The starting design is a 120-residue nanobody set against a largely β-strand surface of single-stranded DNA-binding protein from Erysipelotrichaceae. All structures here are computational predictions, and each outcome is calculated from the modelled interface, not measured.

Target: MNQFCLVGKIASLPDLAVSKSGWKSCNVLLEVERPFTNSKGIYESDLINLEVWRGAAETLCAAARLGSWITARGRIQASRPHEREGTSNPCYTLVAEKIEYIH

Starting design: QVQLQESGGGLVQPGGSLRLSCAASGSTFNIIAVGWYRQTPGNQRELVATILNNGKTLYADSLKGRFTISRENAENTVYLQMNSLKPEDTAIYYCKYFKRDGPLRTLNYWGQGTQVTVSS

Co-folded model of the target and the binder:
């Protein structure tokens, strides 16, 4: 099984991209709070990129507002490692397949 | 590690302006985004503005046209220009740096906060 589920706040406004063959996509950053505090009692967050395609991308680009809560479900796809400082780091793409808007 | 120092807060009359600064030192590689947040007593920190590593800026809807986030790359400093200040803008303002630390891991760095007070 390859599935993710995230709940978080929109941390970037996506731009709709259109490929030569007409496929629509966008990327959005989601602020996801960790379910635990650090040593100072503060909840920390991760910024997680979501790749979104087709009609879901169009809807997201039209509906996204900074700080709006969404749920996202989809799959994790292994991506080509980025070249940096002479070493490759593992890379993952979260492809959102369903987005639900809260509020 | 990244160390953040906010400055520029203070007391101002309604309609006035302040410019907040957030100077970063230490290891500033892989910064994804920098945000300004504010907090009033008894409430969670509220996101005010964000600047991404590609220079895109985003603002909370309630602040349209009054606040501007900017970055001075040569000095590792992020600014929040606040204009037309209202009593409702009274809060502690925090900057936050997000640093990539792995495929899905982000390091969070907060400044100490700077008080902004808007009163007649």

Numbering runs sequentially along each chain, not by an antibody scheme. In CDR3, Thr106 and Asn108 hydrogen-bond along the target strand from Ser45 to Leu47. Phe98 and CDR1's Ile32 rest against target Leu47, while binder Lys96 forms a salt bridge with target Glu31. In CDR2, Leu58 covers target Ser12, Leu13 and Leu66, and Lys56 pairs with target Asp15. Each step mutates the incumbent, the best design so far.

Step 1 puts valine in place of Ala33 in CDR1. Predicted binding is weaker. Alanine only grazes target Leu47, and with valine the nanobody cannot be placed reliably. The branched side chain may need more room than this position offers.

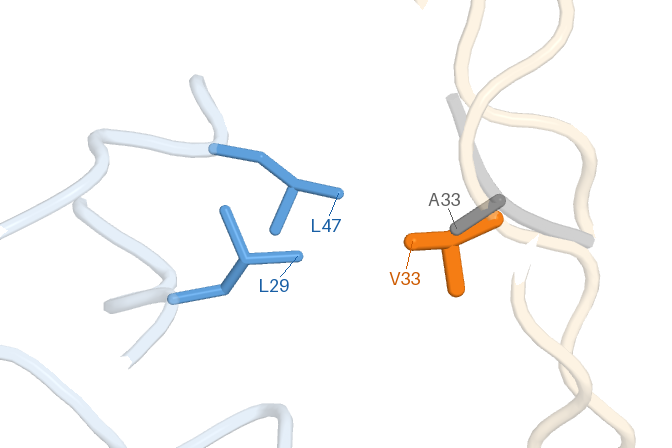
Valine in place of Ala33 near target Leu29 and Leu47, with the old side chain gray, the new one orange and target residues blue. In every panel, a dashed line is a polar contact in that particular model; the text goes by what most predictions agree on, which may be fewer bonds.

Step 2 tries valine in place of Leu58 in CDR2. This is expected to enhance affinity, and it becomes the incumbent. Valine still meets target Ser12, Leu13 and Leu66. Binder Tyr37 gains a hydrogen bond to target Glu31, as does Lys56 to the target's Leu13 backbone, so the shorter side chain may let its neighbours settle closer.

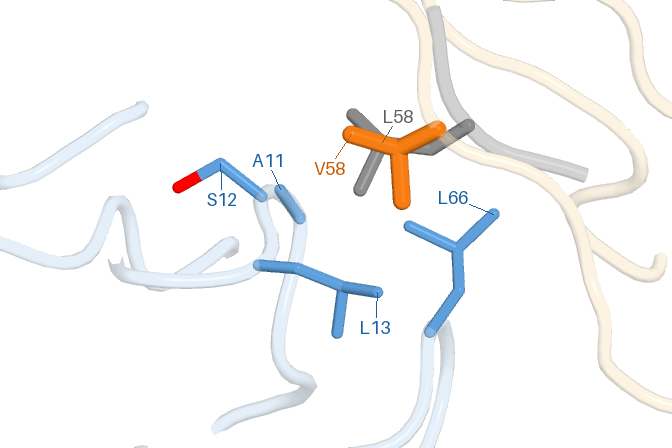
Valine in place of Leu58, with target Ser12, Leu13 and Leu66.

Step 3 combines tryptophan in place of Phe98 with serine in place of Thr106, both in CDR3. By the model, the variant is more likely to bind, and both mutations carry forward. Tryptophan keeps the contacts with target Glu31 and Leu47 and adds a hydrogen bond to Ser45, which a phenylalanine ring cannot supply. Serine preserves threonine's contacts. Binder Lys96 also bonds to target Ser45, and Leu104 reaches target Ile48. Neither mutation is tested alone, so the credit cannot be divided.

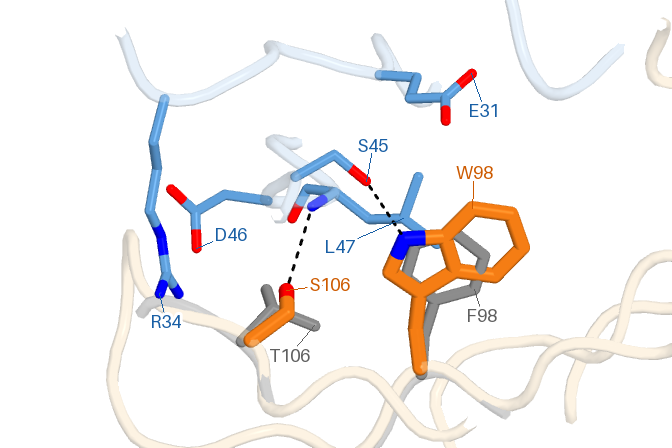
Tryptophan in place of Phe98 and serine in place of Thr106, with target Glu31, Arg34 and Ser45 to Leu47.

Step 4 brings lysine in place of Arg105 and phenylalanine in place of Asn108 in CDR3. Predicted binding is far weaker, with no dependable bound arrangement. Lysine retains the positive charge that sat near target Arg34. Phenylalanine lacks the amide of Asn108, which bonded to the target's Ser45 backbone, a plausible but unisolated cause.

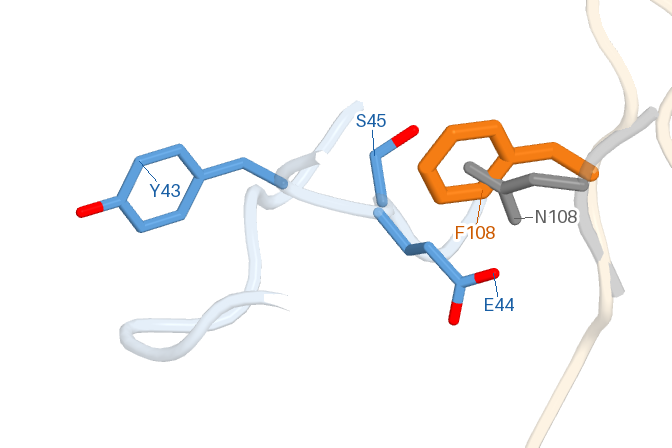
Phenylalanine in place of Asn108, laid onto the earlier design's pose beside target Tyr43, Glu44 and Ser45.

Step 5 has threonine in place of Val58 and leucine in place of Asn108. The pair is expected to reduce affinity sharply. Thr58 and Thr50 gain hydrogen bonds to the target backbone at Leu13 and Ala11, respectively. Leu108 touches target Glu44 and Ser45 but loses the Ser45 backbone bond, and binder Trp98 loses its bond to that serine too. The CDR3 losses may outweigh the CDR2 gains.

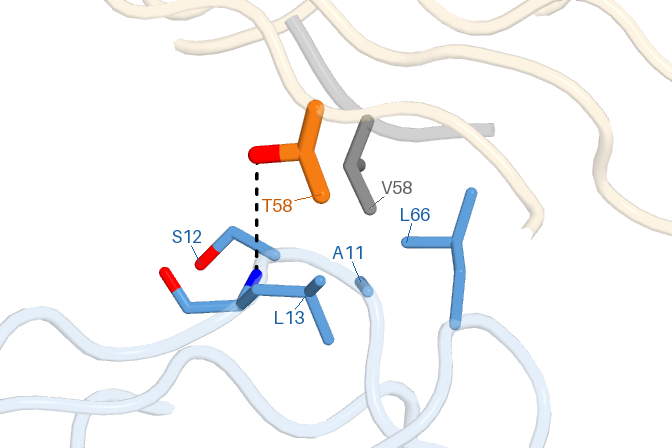
Threonine in place of Val58, with target Ala11, Ser12, Leu13 and Leu66.

Step 6 tests tyrosine in place of Trp98. Predicted binding is about the same, and tryptophan stays. Tyrosine still lies against target Glu31 and Leu47 but hydrogen-bonds to Glu31 instead of Ser45, while binder Lys96 loses its bond to that serine. Either aromatic ring with a hydrogen-bond donor seems to suit this partly polar patch.

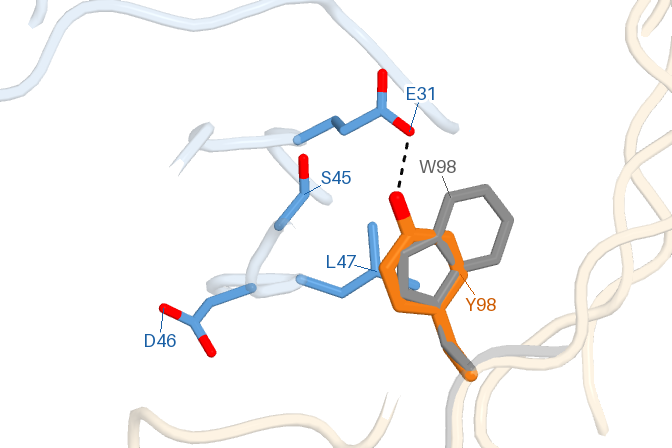
Tyrosine in place of Trp98, with target Glu31, Ser45 and Leu47.

Step 7 sets glutamine in place of Tyr59 in CDR2 and tyrosine in place of Ser106. The model finds this variant much less likely to bind and gives it no trustworthy placement. Tyr59 only brushed target Leu66, whereas Ser106 bonded to target Arg34, Asp46 and Leu47. A rigid ring may disrupt that close pairing, though losing Tyr59 could also matter.

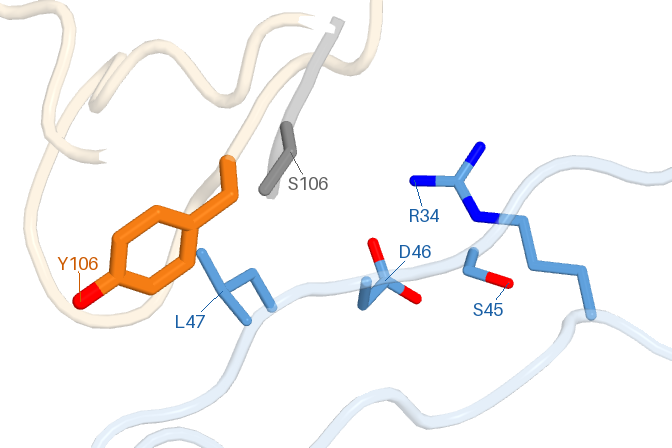
Tyrosine in place of Ser106, with target Arg34, Asp46 and Leu47.

Step 8 puts serine in place of Val58 and leucine in place of Lys96 in CDR3. Predicted binding is far stronger, making this the incumbent. Serine gives up contact with target Leu66 but touches Ser12 and bonds to the Leu13 backbone, while binder Thr50 bonds to the target's Ala11 backbone. Leu96 loses lysine's bond to target Ser45 and makes no lasting contact. A closer CDR2 fit or removal of a partly buried charge could help, but these are not separated, and similar CDR2 bonds did not rescue step 5.

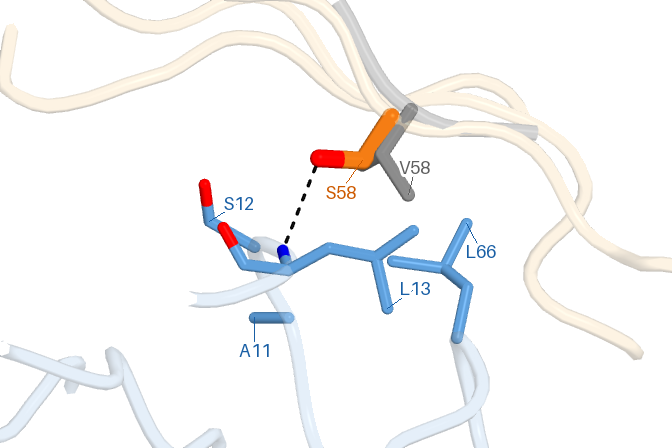
Serine in place of Val58, with target Ala11, Ser12, Leu13 and Leu66.

Step 9 tries arginine in place of Lys56 in CDR2 and valine in place of Pro103 in CDR3. Expected affinity hardly moves, so neither is kept. Arginine repeats lysine's salt bridge to target Asp15 and its bond to the Leu13 backbone. Valine meets target Tyr92 more fully than proline did, without evident net benefit.

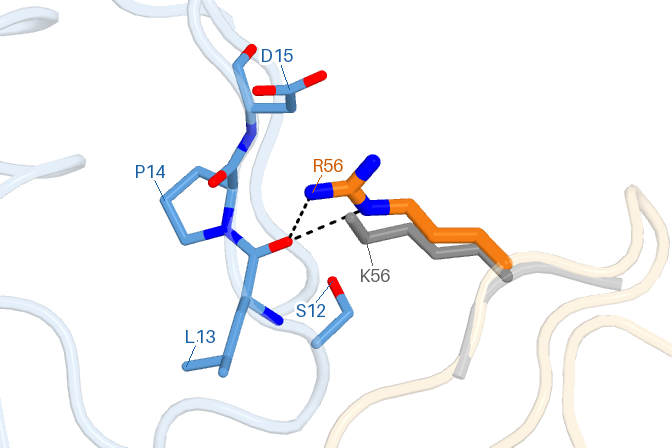
Arginine in place of Lys56, with target Leu13, Pro14 and Asp15.

Step 10 introduces asparagine in place of Leu104 and glutamine in place of Ser106 in CDR3. By the model, binding is about as likely, and the incumbent stands. Asn104 loses leucine's contact with target Leu94. Gln106 keeps the bonds to target Arg34 and Leu47, but now only rests against Asp46. Binder Arg105 no longer sits close to target Arg34, and reduced repulsion may offset the losses.

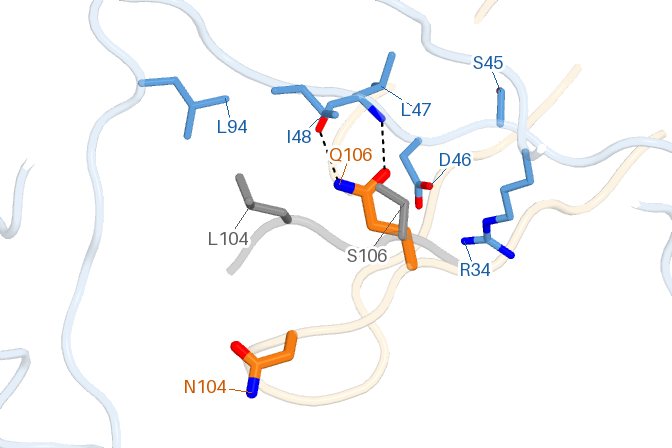
Asparagine in place of Leu104 and glutamine in place of Ser106, with target Arg34, Asp46, Leu47 and Leu94.

Step 11 has methionine in place of Thr50 in CDR2. Predicted binding is essentially unchanged, and threonine remains. Methionine trades the backbone bond to target Ala11 for packing there. Binder Leu47 also reaches that alanine and Ser58 reaches target Leu66, while Trp98 loses its bond to target Ser45. Added packing appears to balance lost hydrogen bonds.

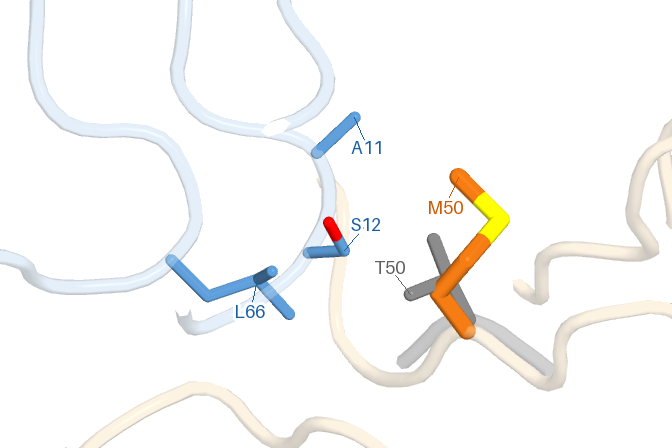
Methionine in place of Thr50, with target Ala11, Ser12 and Leu66.

Step 12 tests serine in place of Thr50. Expected affinity stays level, so the mutation is not adopted. Serine keeps the bond to the target's Ala11 backbone, suggesting that threonine's methyl group is dispensable.

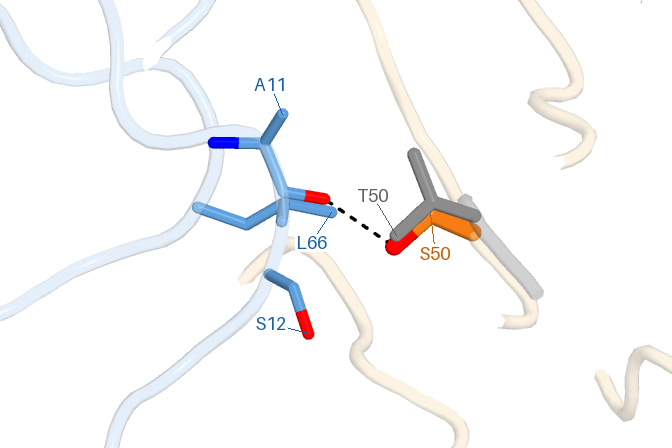
Serine in place of Thr50, with target Ala11, Ser12 and Leu66.

Step 13 pairs leucine in place of Thr50 with arginine in place of Ser106. Together they are expected to reduce affinity. Leucine touches target Ala11 without bonding, and arginine keeps the backbone bond to target Arg34 but loses those to Asp46 and Leu47. Binder Ile32, Leu52 and Leu104 lose their packing too. Since methionine was tolerated at 50, the disturbed CDR3 pairing is the likelier cause.

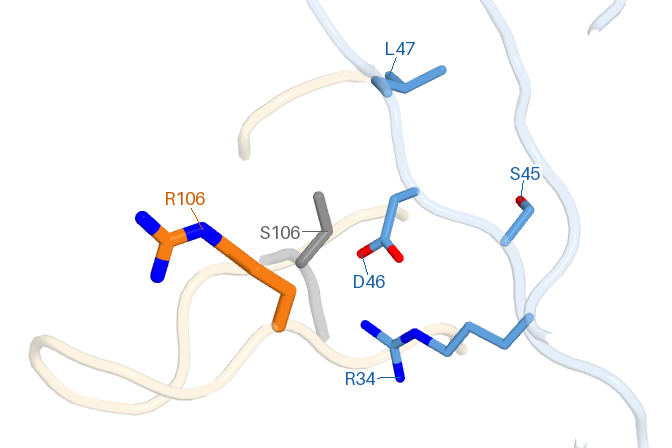
Arginine in place of Ser106, with target Arg34, Asp46 and Leu47.

Step 14 sets lysine in place of Leu52 in CDR2 and histidine in place of Leu104. The result is less likely to bind, by the model. Lysine keeps contact with target Ser12 and adds Leu29, but histidine leaves target Leu94 and only skims Pro90. Binder Ser106 swaps its backbone pairing with target Asp46 for a different hydrogen bond and loses its bond to Leu47. That shift may matter more, as step 10 also lost the Leu94 contact at no net cost.

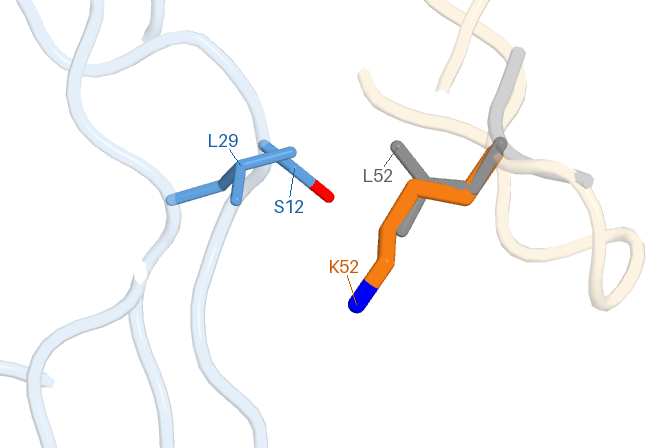
Lysine in place of Leu52, with target Ser12 and Leu29.

Step 15 brings histidine in place of Ser58 and glutamate in place of Asn108. Predicted binding is much weaker, and the complex is too uncertain to read contacts from. Both original residues bonded to target backbone. Histidine may crowd target Leu13, while glutamate would bring negative charge beside target Glu44.

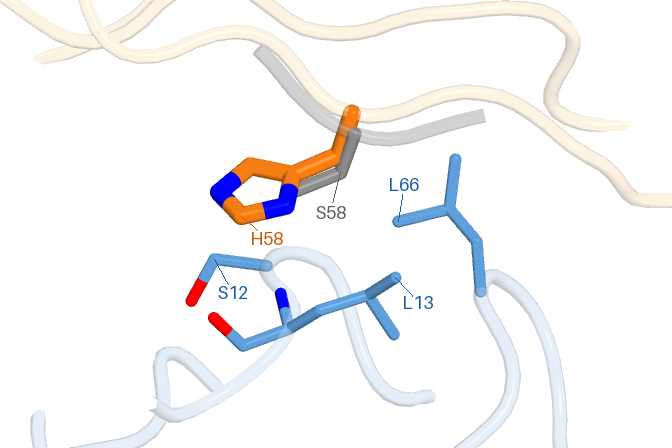
Histidine in place of Ser58, with target Ser12, Leu13 and Leu66.

Step 16 tries aspartate in place of Ser58 and histidine in place of Tyr59. Modelled affinity is comparable, and the incumbent holds. The compact aspartate keeps the bond to the target's Leu13 backbone and adds one to Ser12, while His59 stays peripheral. Binder Lys56 gains a bond to target Ser12 but loses its salt bridge to Asp15, perhaps an even exchange.

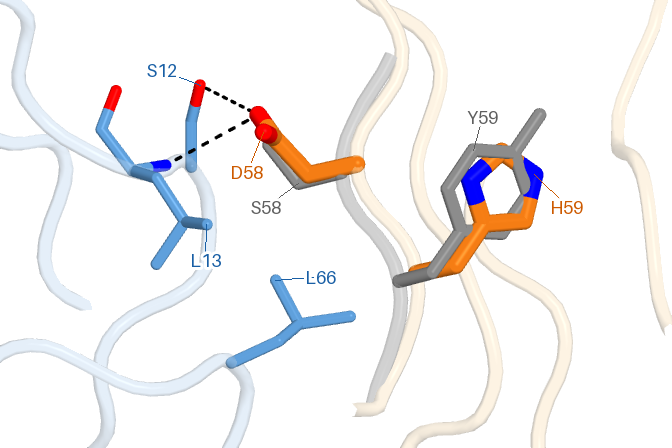
Aspartate in place of Ser58 and histidine in place of Tyr59, with target Ser12, Leu13 and Leu66.

Step 17 puts isoleucine in place of Ser58 and asparagine in place of Trp98. Expected affinity falls steeply, and no reliable complex emerges. Isoleucine has no hydroxyl for the target's Leu13 backbone, and asparagine lacks the broad ring that covered target Glu31 and Leu47. Either loss could contribute.

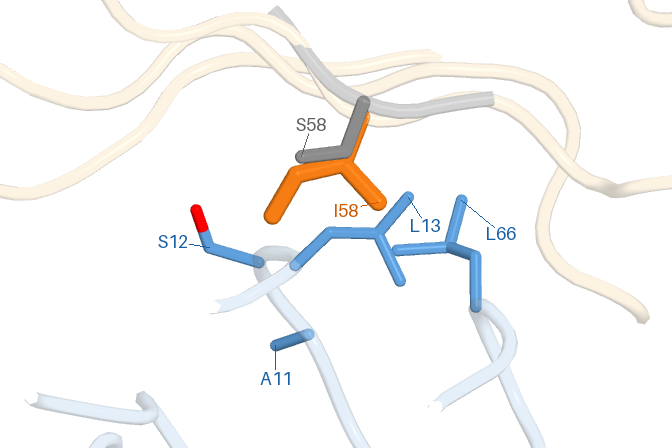
Isoleucine in place of Ser58, laid onto the earlier design's pose beside target Ser12, Leu13 and Leu66.

Step 18 combines serine in place of Thr50 with tyrosine in place of Ser58. By the model, this design is far less likely to bind. Ser50 keeps its bond to target Ala11 and was neutral alone, which points to tyrosine. The ring lies across target Ser12, Leu13 and Leu66, but neither it nor binder Lys56 bonds to the Leu13 backbone. Its bulk probably holds CDR2 away.

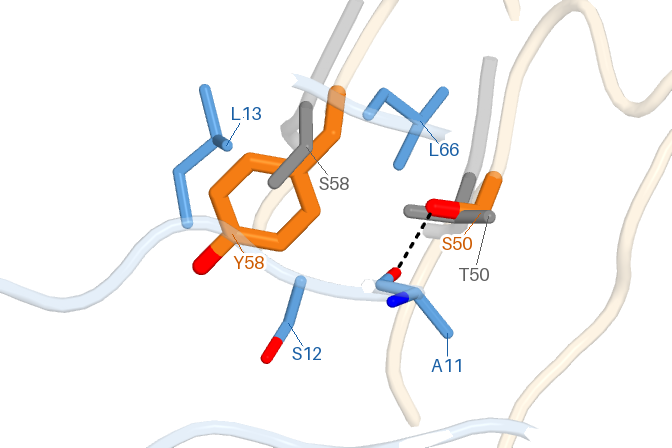
Serine in place of Thr50 and tyrosine in place of Ser58, with target Ala11, Ser12, Leu13 and Leu66.

The best design overall is the incumbent from step 8, with serine in place of Leu58, leucine in place of Lys96, tryptophan in place of Phe98 and serine in place of Thr106. Its predicted binding is far stronger than the starting design's, and its interface is modelled with confidence.

Final design: QVQLQESGGGLVQPGGSLRLSCAASGSTFNIIAVGWYRQTPGNQRELVATILNNGKTSYADSLKGRFTISRENAENTVYLQMNSLKPEDTAIYYCLYWKRDGPLRSLNYWGQGTQVTVSS

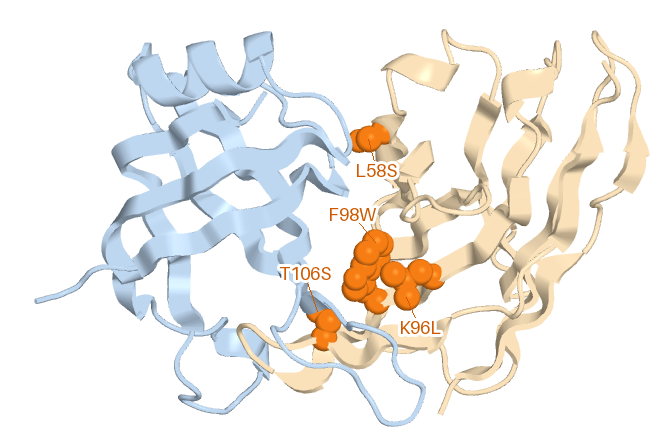
The whole final complex, with the target pale blue, the binder pale orange and side chains that differ from the start as orange spheres.

The predictions favor a binder that hydrogen-bonds to exposed target backbone through both CDR2 and CDR3. Along target Ala11 to Asp15, they favor a small polar residue at binder position 58, serine or possibly aspartate, with lysine or arginine at 56. Position 50 accepts threonine, serine or methionine. Leucine at 96 accompanies Ser58 in the large predicted gain, though its own share is unknown.

Along target Ser45 to Leu47, they favor tryptophan or tyrosine at binder position 98, asparagine at 108, and a neutral polar residue at 106, such as serine, threonine or glutamine. They argue against tyrosine at 58 and, on the less certain evidence of paired mutations, against histidine or isoleucine there, tyrosine or arginine at 106, and losing either the ring at 98 or Asn108. Binder position 33 fares better as alanine than as valine.